The starting design is a 119-residue nanobody, and its target is a helix-turn-helix domain from Bacillota. The model cannot say with confidence how the two sit together. All structures and binding effects described here are computed, and none has been measured.

Target: MNINILKTLMEKENISMYRLSKLSGIENKSIWNIVNNKRKDPQISTVVKIAKALDLTNDEFAELCGYRKDD

Starting design: QVQLVESGGGLVQAGGSLRLSCAASGITVSTYNMGWYRQAPGKERELVAGIDTDPGFLYYADSVKGRFTISRDNAKNTVYLQMNSLKPEDTAVYYCAADRLSASSLDYWGQGTQVTVSS

Predicted starting complex, target first:
């Protein structure tokens, strides 16, 4: 998961780590570890919870995951 | 110009207490996610404690939970780390860091303060 993309999407929607934790149901410690550890790869189920909490489009989800077919 | 200046480190006996301070200038600490990191010799830097822009949303590493307390004084633009029941394994350089959840913002780091806990 691309942390810079995650931060951009959170800023776009004005969503704090607190709000993300509440919307996603992900525990506070996990949110802190994800946002402050730019090199960790969370589980796919965690990434999906974040994407749903941010109401991402399919294109935004692909960017968050670093997936582009033409790469 | 952004500066984060840590103070309050030093030599302390095991079981003792220290309070670290991170005085900020050039930013408003209440608009940043503020964190204390530590790095022991030969180890990776680790997040020890954090405080969100919402002050009720806190983080503590398992190794310090119940012993360390992060707090923020917005009037003094300062973040604190109260360290109680110190252990030799807490020996490290402690860094204050500021992170704004924005891809356009840079992370800011202090120069660090040494904490040494002797038995």
């Amino acid at each position: 998961m691309n942390i810079n993309i995650l931060k951009t999407l959170m800023e776009k929607e004005n969503i704090s780590m607190y709000r993300l934790s509440k919307l996603s149901g992900i525990e506070n410690k996990s949110i802190w570890n994800i946002v402050n550890n730019k090199r960790k790869d969370p589980q796919i189920s965690t990434v999906v919870k974040i994407a749903k909490a941010l109401d991402l489009t399919n294109d935004e989800f692909a960017e968050l995951c670093g997936y582009r077919k033409d790469d | 110009q952004v500066q984060l200046v840590e103070s309050g480190g030093g030599l302390v006996q095991a079981g003792g207490s220290l309070r670290l301070s991170c005085a900020a200038s050039g930013i408003t600490v209440s608009t940043y996610n503020m964190g204390w990191y530590r790095q022991a010799p030969g180890k990776e830097r680790e997040l020890v404690a954090g405080i969100d822009t919402d002050p009720g949303f806190l983080y503590y590493a398992d190794s310090v939970k119940g012993r360390f307390t992060i707090s923020r004084d917005n009037a003094k633009n300062t973040v604190y780390l109260q360290m109680n029941s110190l252990k030799p394994e807490d020996t490290a350089v402690y860094y204050c860091a500021a992170d704004r959840l924005s891809a356009s913002s840079l992370d800011y780091w202090g120069q660090g303060t040494q904490v040494t806990v002797s038995s």

Residues are numbered sequentially along each chain, without an antibody numbering scheme. Edits are always to the binder, and the residues they touch are the target's.

## Trial 1: position 57

Q: F57 in CDR2 has no known contacts while the pose is unsettled. What does F57->W do?

A: It is predicted to be deleterious. The pose remains uncertain, so there are no contacts to explain why. The starting design stays.

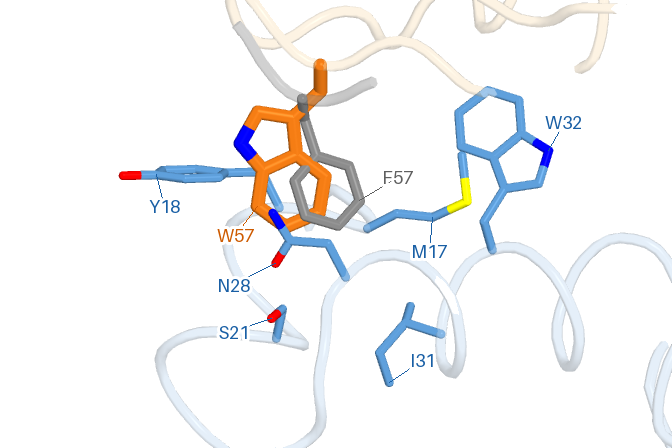
F57->W near target M17, Y18, N28 and W32, with the old side chain gray, the new one orange and target residues blue. Each close-up shows one of several predicted models, with close polar atoms joined by dashes; the text counts only contacts that most of the models share.

## Trial 2: positions 59 and 101

Q: Neither Y59 in CDR2 nor L101 in CDR3 can yet be placed against the target. How do Y59->V and L101->M fare together?

A: Computed binding goes up, and both edits are carried forward. A confident pose emerges, with V59 against N28, K29 and W32, and M101 against M10 and V35. Compact valine may let CDR2 approach while flexible methionine settles onto a hydrophobic patch, but neither edit can be credited alone.

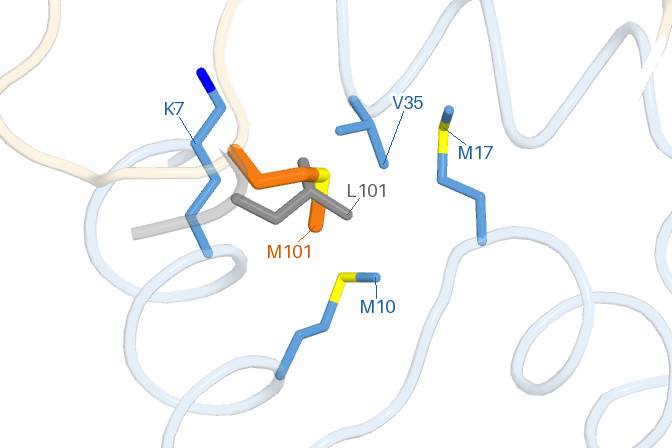
L101->M with target K7, M10, M17 and V35.

## Trial 3: position 35

Q: G35 in CDR1 only grazes W32. What happens with G35->R?

A: The edit is predicted to be severely damaging and is dropped. The pose becomes unreliable, probably because a long, charged side chain cannot fit where glycine left space beside W32.

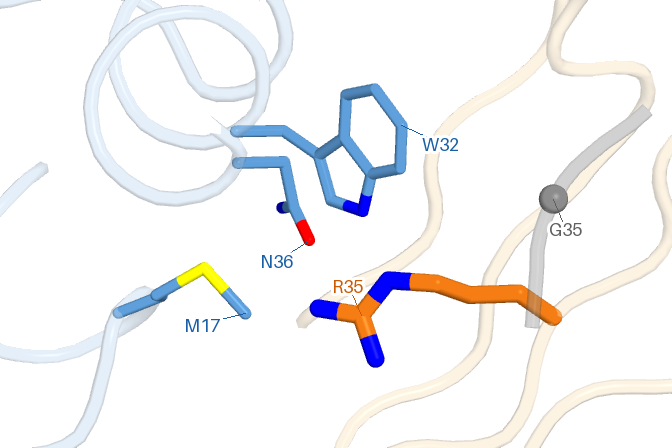
G35->R with target M17, W32 and N36.

## Trial 4: position 59

Q: V59 rests against N28, K29 and W32. How does V59->Q compare?

A: It underperforms badly in silico, and the model no longer settles on a pose. Glutamine is longer and more polar, which likely suits this spot beside W32 poorly. Valine stays.

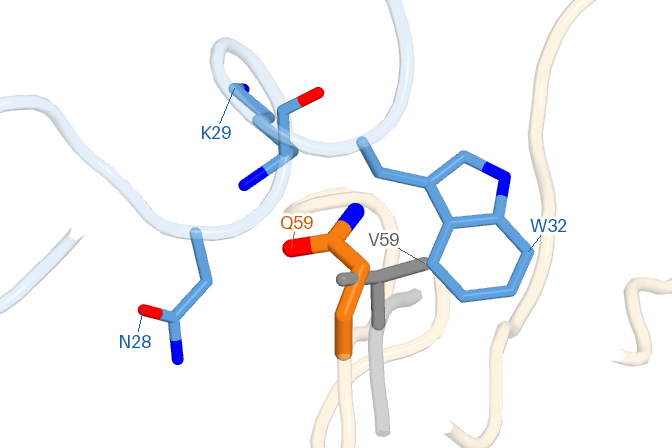
V59->Q with target N28, K29 and W32.

## Trial 5: positions 103 and 105

Q: In CDR3, A103 sits against N4 and S105 brushes K38. What comes of A103->W with S105->W?

A: Computed binding goes down, and neither is kept. The variant has no dependable pose. Two large rings may crowd the loop, though either could be responsible.

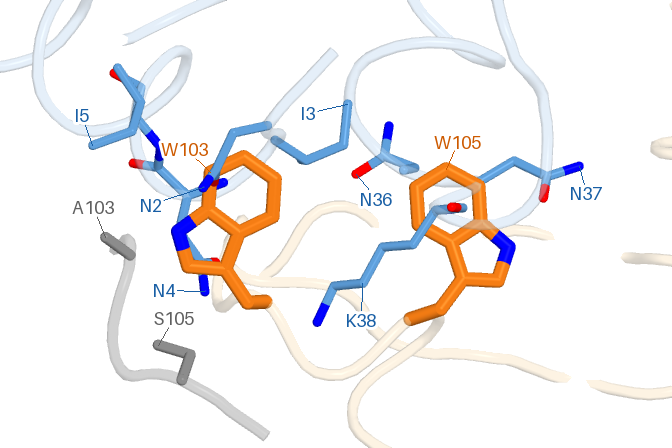
A103->W and S105->W laid onto the earlier design's pose, near target N4, N36 and K38.

## Trial 6: positions 34 and 99

Q: M34 in CDR1 lightly touches W32, and D99 in CDR3 lies against N36. What is the effect of M34->T plus D99->N?

A: The pair is predicted to be neutral and is not adopted. Both new residues keep the old contacts. Binder N33 trades packing on N36 for M17, and F57 reaches I31, shifts that appear to add up to little.

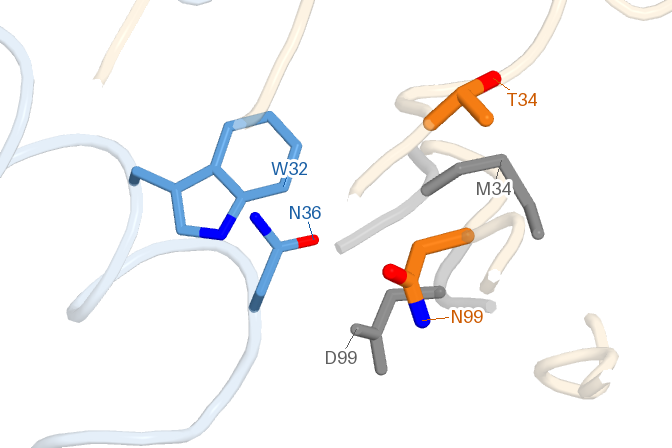
D99->N and M34->T with target W32 and N36.

## Trial 7: position 51

Q: I51 in CDR2 makes marginal contact with W32. How does I51->V perform?

A: It is predicted to be tolerated, without improvement, so isoleucine stays. Valine skims W32 just as lightly, suggesting that the missing carbon matters little. Elsewhere, F57 gains contact with I31 and D99 forms a salt bridge with K7.

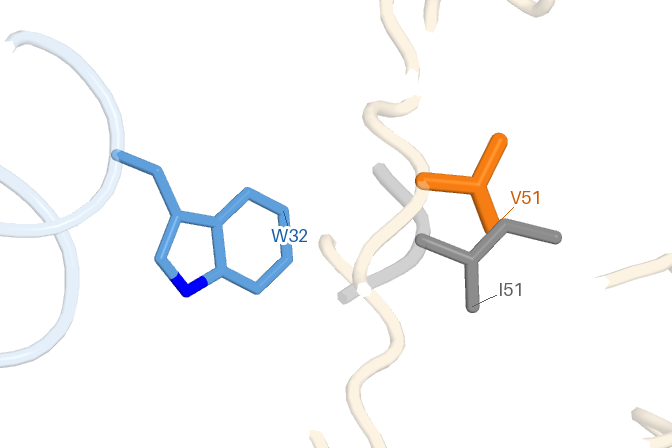
I51->V with target W32.

## Trial 8: position 57

Q: F57 now lies against M17, Y18, N28 and W32. What does F57->W do in this setting?

A: It outperforms the best design so far in silico and is kept. Tryptophan meets the same residues, plausibly covering them more fully. The binder's framework L47 also gains contact with target K29 and N33, and the S104 backbone hydrogen-bonds to N4. This edit lost ground in trial 1, so its value seems to depend on the changes from trial 2.

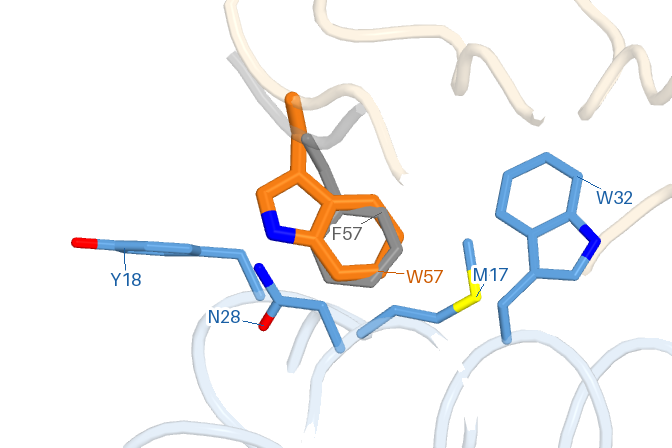
F57->W with target M17, Y18, N28 and W32.

## Trial 9: positions 57 and 99

Q: W57 covers that same patch, while D99 touches N36 and by now forms a salt bridge with K38. What follows from W57->N and D99->Q?

A: The pair is predicted to be deleterious and is discarded. N57 reaches only Y18. Q99 still touches N36 and hydrogen-bonds to its backbone, but gives up the salt bridge. Binder N33 and S104 lose their hydrogen bonds, and L47 leaves K29. Lost ring surface and lost charge could both contribute.

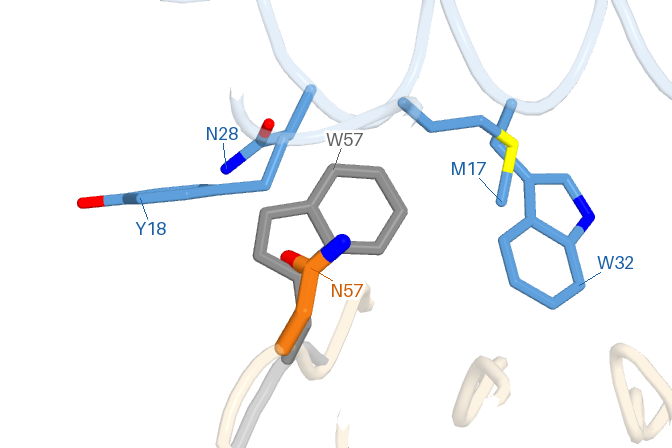
W57->N with target M17, Y18, N28 and W32.

## Trial 10: positions 51 and 103

Q: I51 grazes W32, and A103 just brushes N4, K7, T8 and E11. How do I51->V and A103->L work out?

A: In the model, this variant scores below the best design so far and is set aside. V51 changes little and L103 presses against N4 and T8, but the D99 salt bridge, the S104 hydrogen bond and L47's contact with K29 disappear. Since I51->V was neutral earlier, suspicion falls on leucine displacing CDR3.

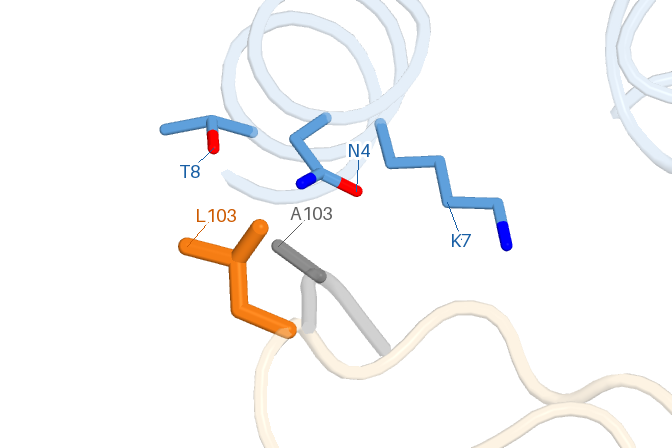
A103->L with target N4, K7 and T8.

## Trial 11: position 50

Q: G50 in CDR2 is at the edge of contact with W32. What does G50->R bring?

A: Computed binding goes down sharply, and no reliable pose remains. As at position 35, arginine probably fills space that W32 needs. Glycine stays.

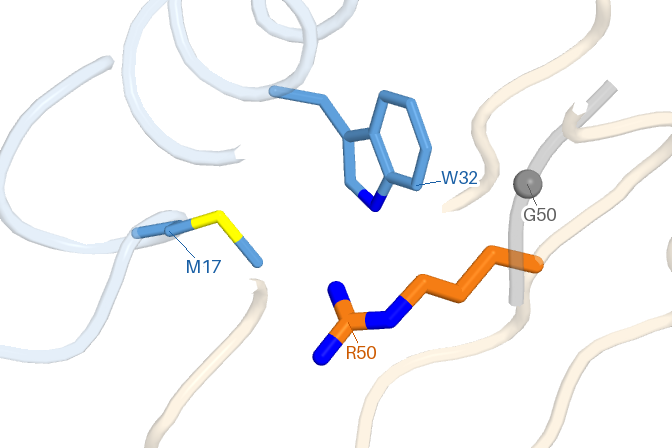
G50->R with target M17 and W32.

## Trial 12: position 104

Q: S104 in CDR3 hydrogen-bonds to N4 through its backbone. What changes with S104->H?

A: The edit is predicted to be advantageous and is carried forward. The backbone bond survives, and histidine also packs against N4 and hydrogen-bonds to it through its side chain. A flat, polar ring seems well matched to the asparagine's amide.

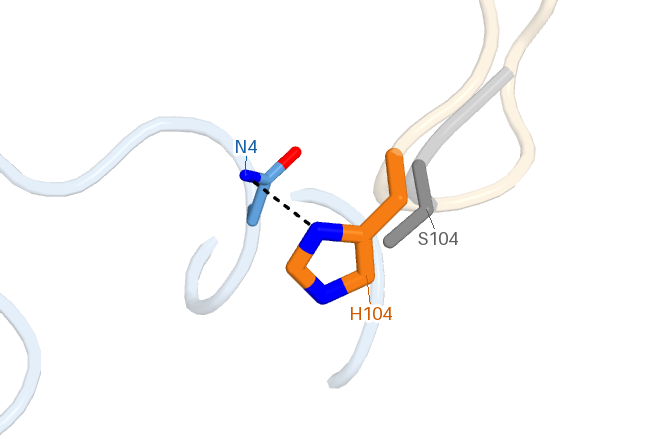
S104->H with target N4.

## Trial 13: position 100

Q: R100 in CDR3 makes a backbone hydrogen bond to K7. How does R100->A fare?

A: It is predicted to be beneficial and joins the best design so far. Alanine makes the same bond, so the contacts do not explain the gain. Removing a positive charge near K7 might help.

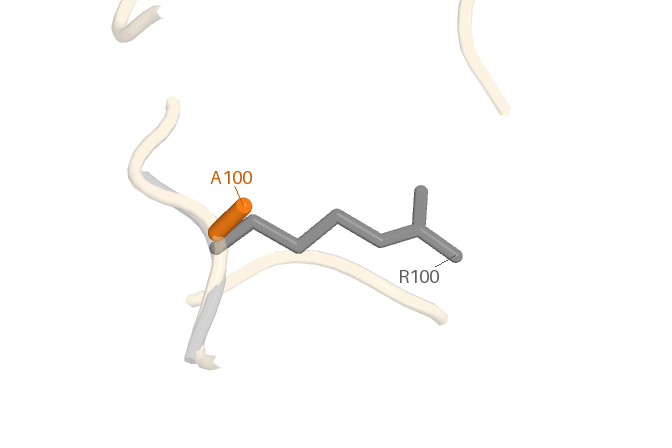
R100->A, with no target residue close enough to be drawn.

## Trial 14: position 59

Q: V59 still sits against N28, K29 and W32. What about V59->L?

A: Leucine underperforms in silico, so valine remains. It touches the same residues, but binder L47 loses contact with target N33. Together with the glutamine result, this suggests that length matters here even for a hydrophobic side chain.

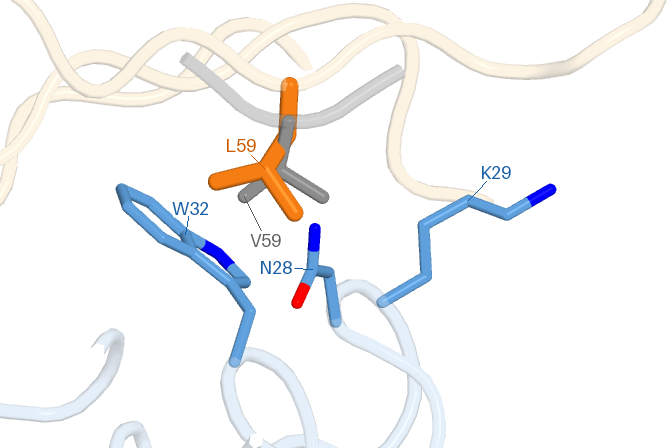
V59->L with target N28, K29 and W32.

## Trial 15: positions 33 and 104

Q: Binder N33 in CDR1 rests on W32 and N36 and hydrogen-bonds to N36, while H104 holds N4. What do N33->Y and H104->N do?

A: They are predicted to be strongly deleterious and are dropped. The pose becomes uncertain. Tyrosine may be too bulky beside W32, and asparagine lacks histidine's ring, but the effects cannot be separated.

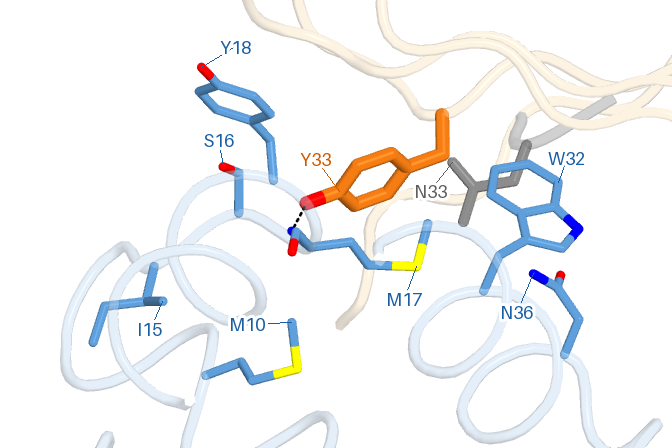
N33->Y with target residues including M17, W32 and N36.

## Trial 16: positions 59 and 99

Q: V59 contacts N28, K29 and W32, and D99 touches N36 and pairs with K38. How does V59->L do alongside D99->H?

A: The variant scores far below the best design so far in the model, and neither edit is kept. L59 retains its neighbours, while H99 lies against W32 and N36 with no salt bridge. Binder D52 and D54 gain contacts around M17 and Y18, but binder N33 and L47 each lose one. The drop exceeds that of V59->L alone, suggesting that histidine adds a cost.

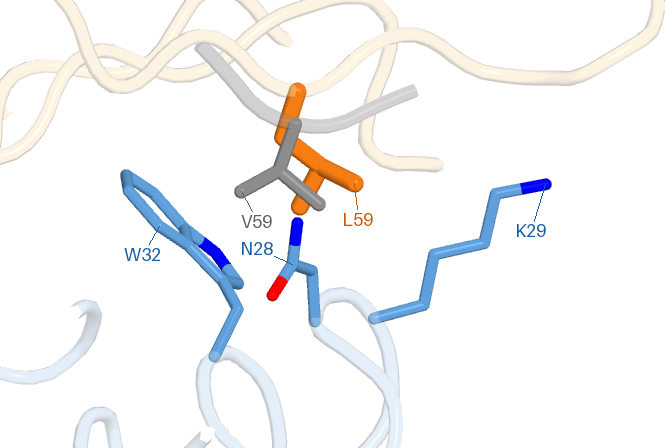
V59->L with target N28, K29 and W32.

## Trial 17: position 57

Q: W57 currently spans M17, Y18 and N28. What results from W57->T?

A: Computed binding goes down steeply, and tryptophan stays. Threonine reaches only Y18, as asparagine did, and binder L47 loses target N33. A small side chain apparently cannot cover this patch.

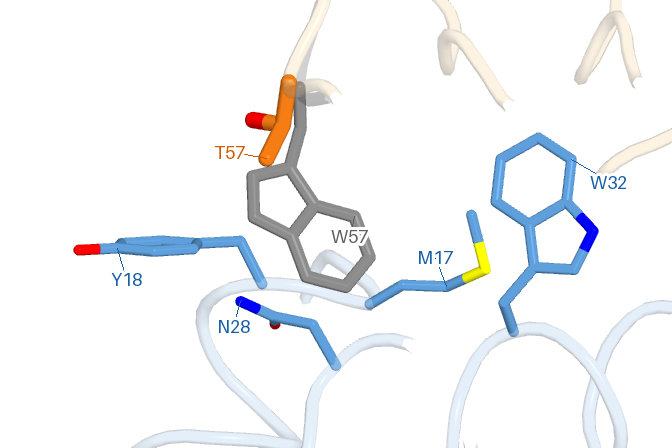
W57->T with target M17, Y18, N28 and W32.

## Trial 18: position 52

Q: D52 in CDR2 lightly touches M17 and W32. What does D52->Y do?

A: It is predicted to be highly damaging and is not kept. The model loses confidence in the pose, perhaps because the ring crowds the space between those residues.

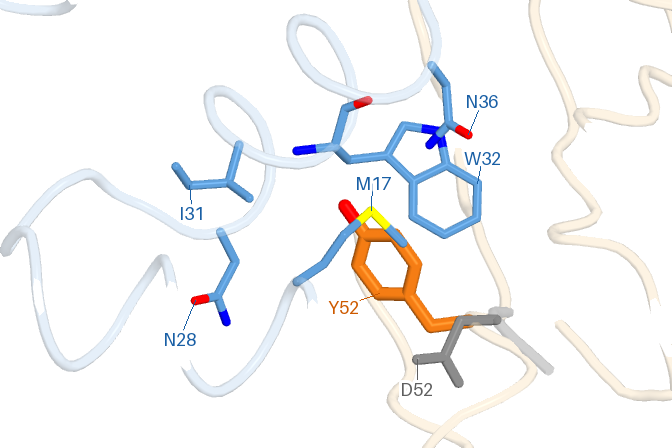
D52->Y laid onto the earlier design's pose, with target M17, N28, I31, W32 and N36.

## What this target wants

The best design overall carries F57->W, Y59->V, R100->A, L101->M and S104->H. It far outperforms the start in silico, and its predicted interface is confident.

Final design: QVQLVESGGGLVQAGGSLRLSCAASGITVSTYNMGWYRQAPGKERELVAGIDTDPGWLVYADSVKGRFTISRDNAKNTVYLQMNSLKPEDTAVYYCAADAMSAHSLDYWGQGTQVTVSS

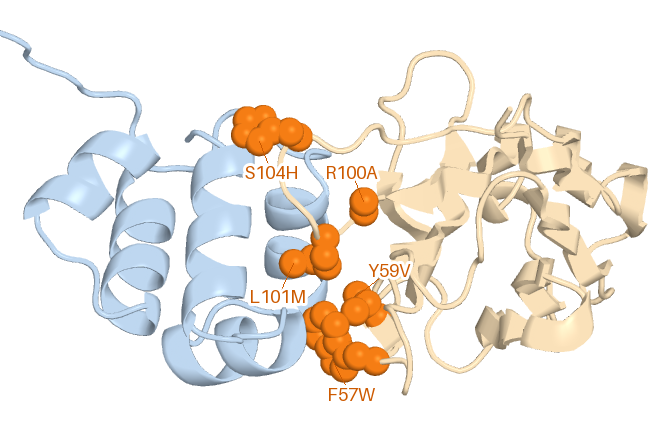
The final complex, with the target pale blue, the binder pale orange and side chains that differ from the start as orange spheres.

The predictions favor a close fit around target W32, which binder N33, L47 and V59 pack against and binder Y37 hydrogen-bonds to. Position 59 does best with short, branched valine. Once the pose is established, position 57 prefers a large aromatic side chain across target M17, Y18 and N28.

In CDR3, the favored design has hydrophobic M101 on target M10 and V35, and the polar ring of H104 on target N4. Alanine serves at 100, where the backbone bonds to K7, and at 103.

Polar contacts complete the modelled interface. Binder N33 hydrogen-bonds to target N36, and D99 pairs with target K38, although asparagine at 99 was tolerated in an earlier double edit. In the framework, Y37 and W109 also rest on K38, while D62 pairs with K29 despite sitting near the like-charged E27. These framework positions were never varied.

The predictions argue against bulk at binder positions 35, 50 and 52, longer side chains at 59 and small ones at 57. Enlarging 33 or 103 and replacing D99 with glutamine or histidine also look unfavorable, though that evidence comes only from paired edits. A residue that scarcely touches this target may have very little room to grow.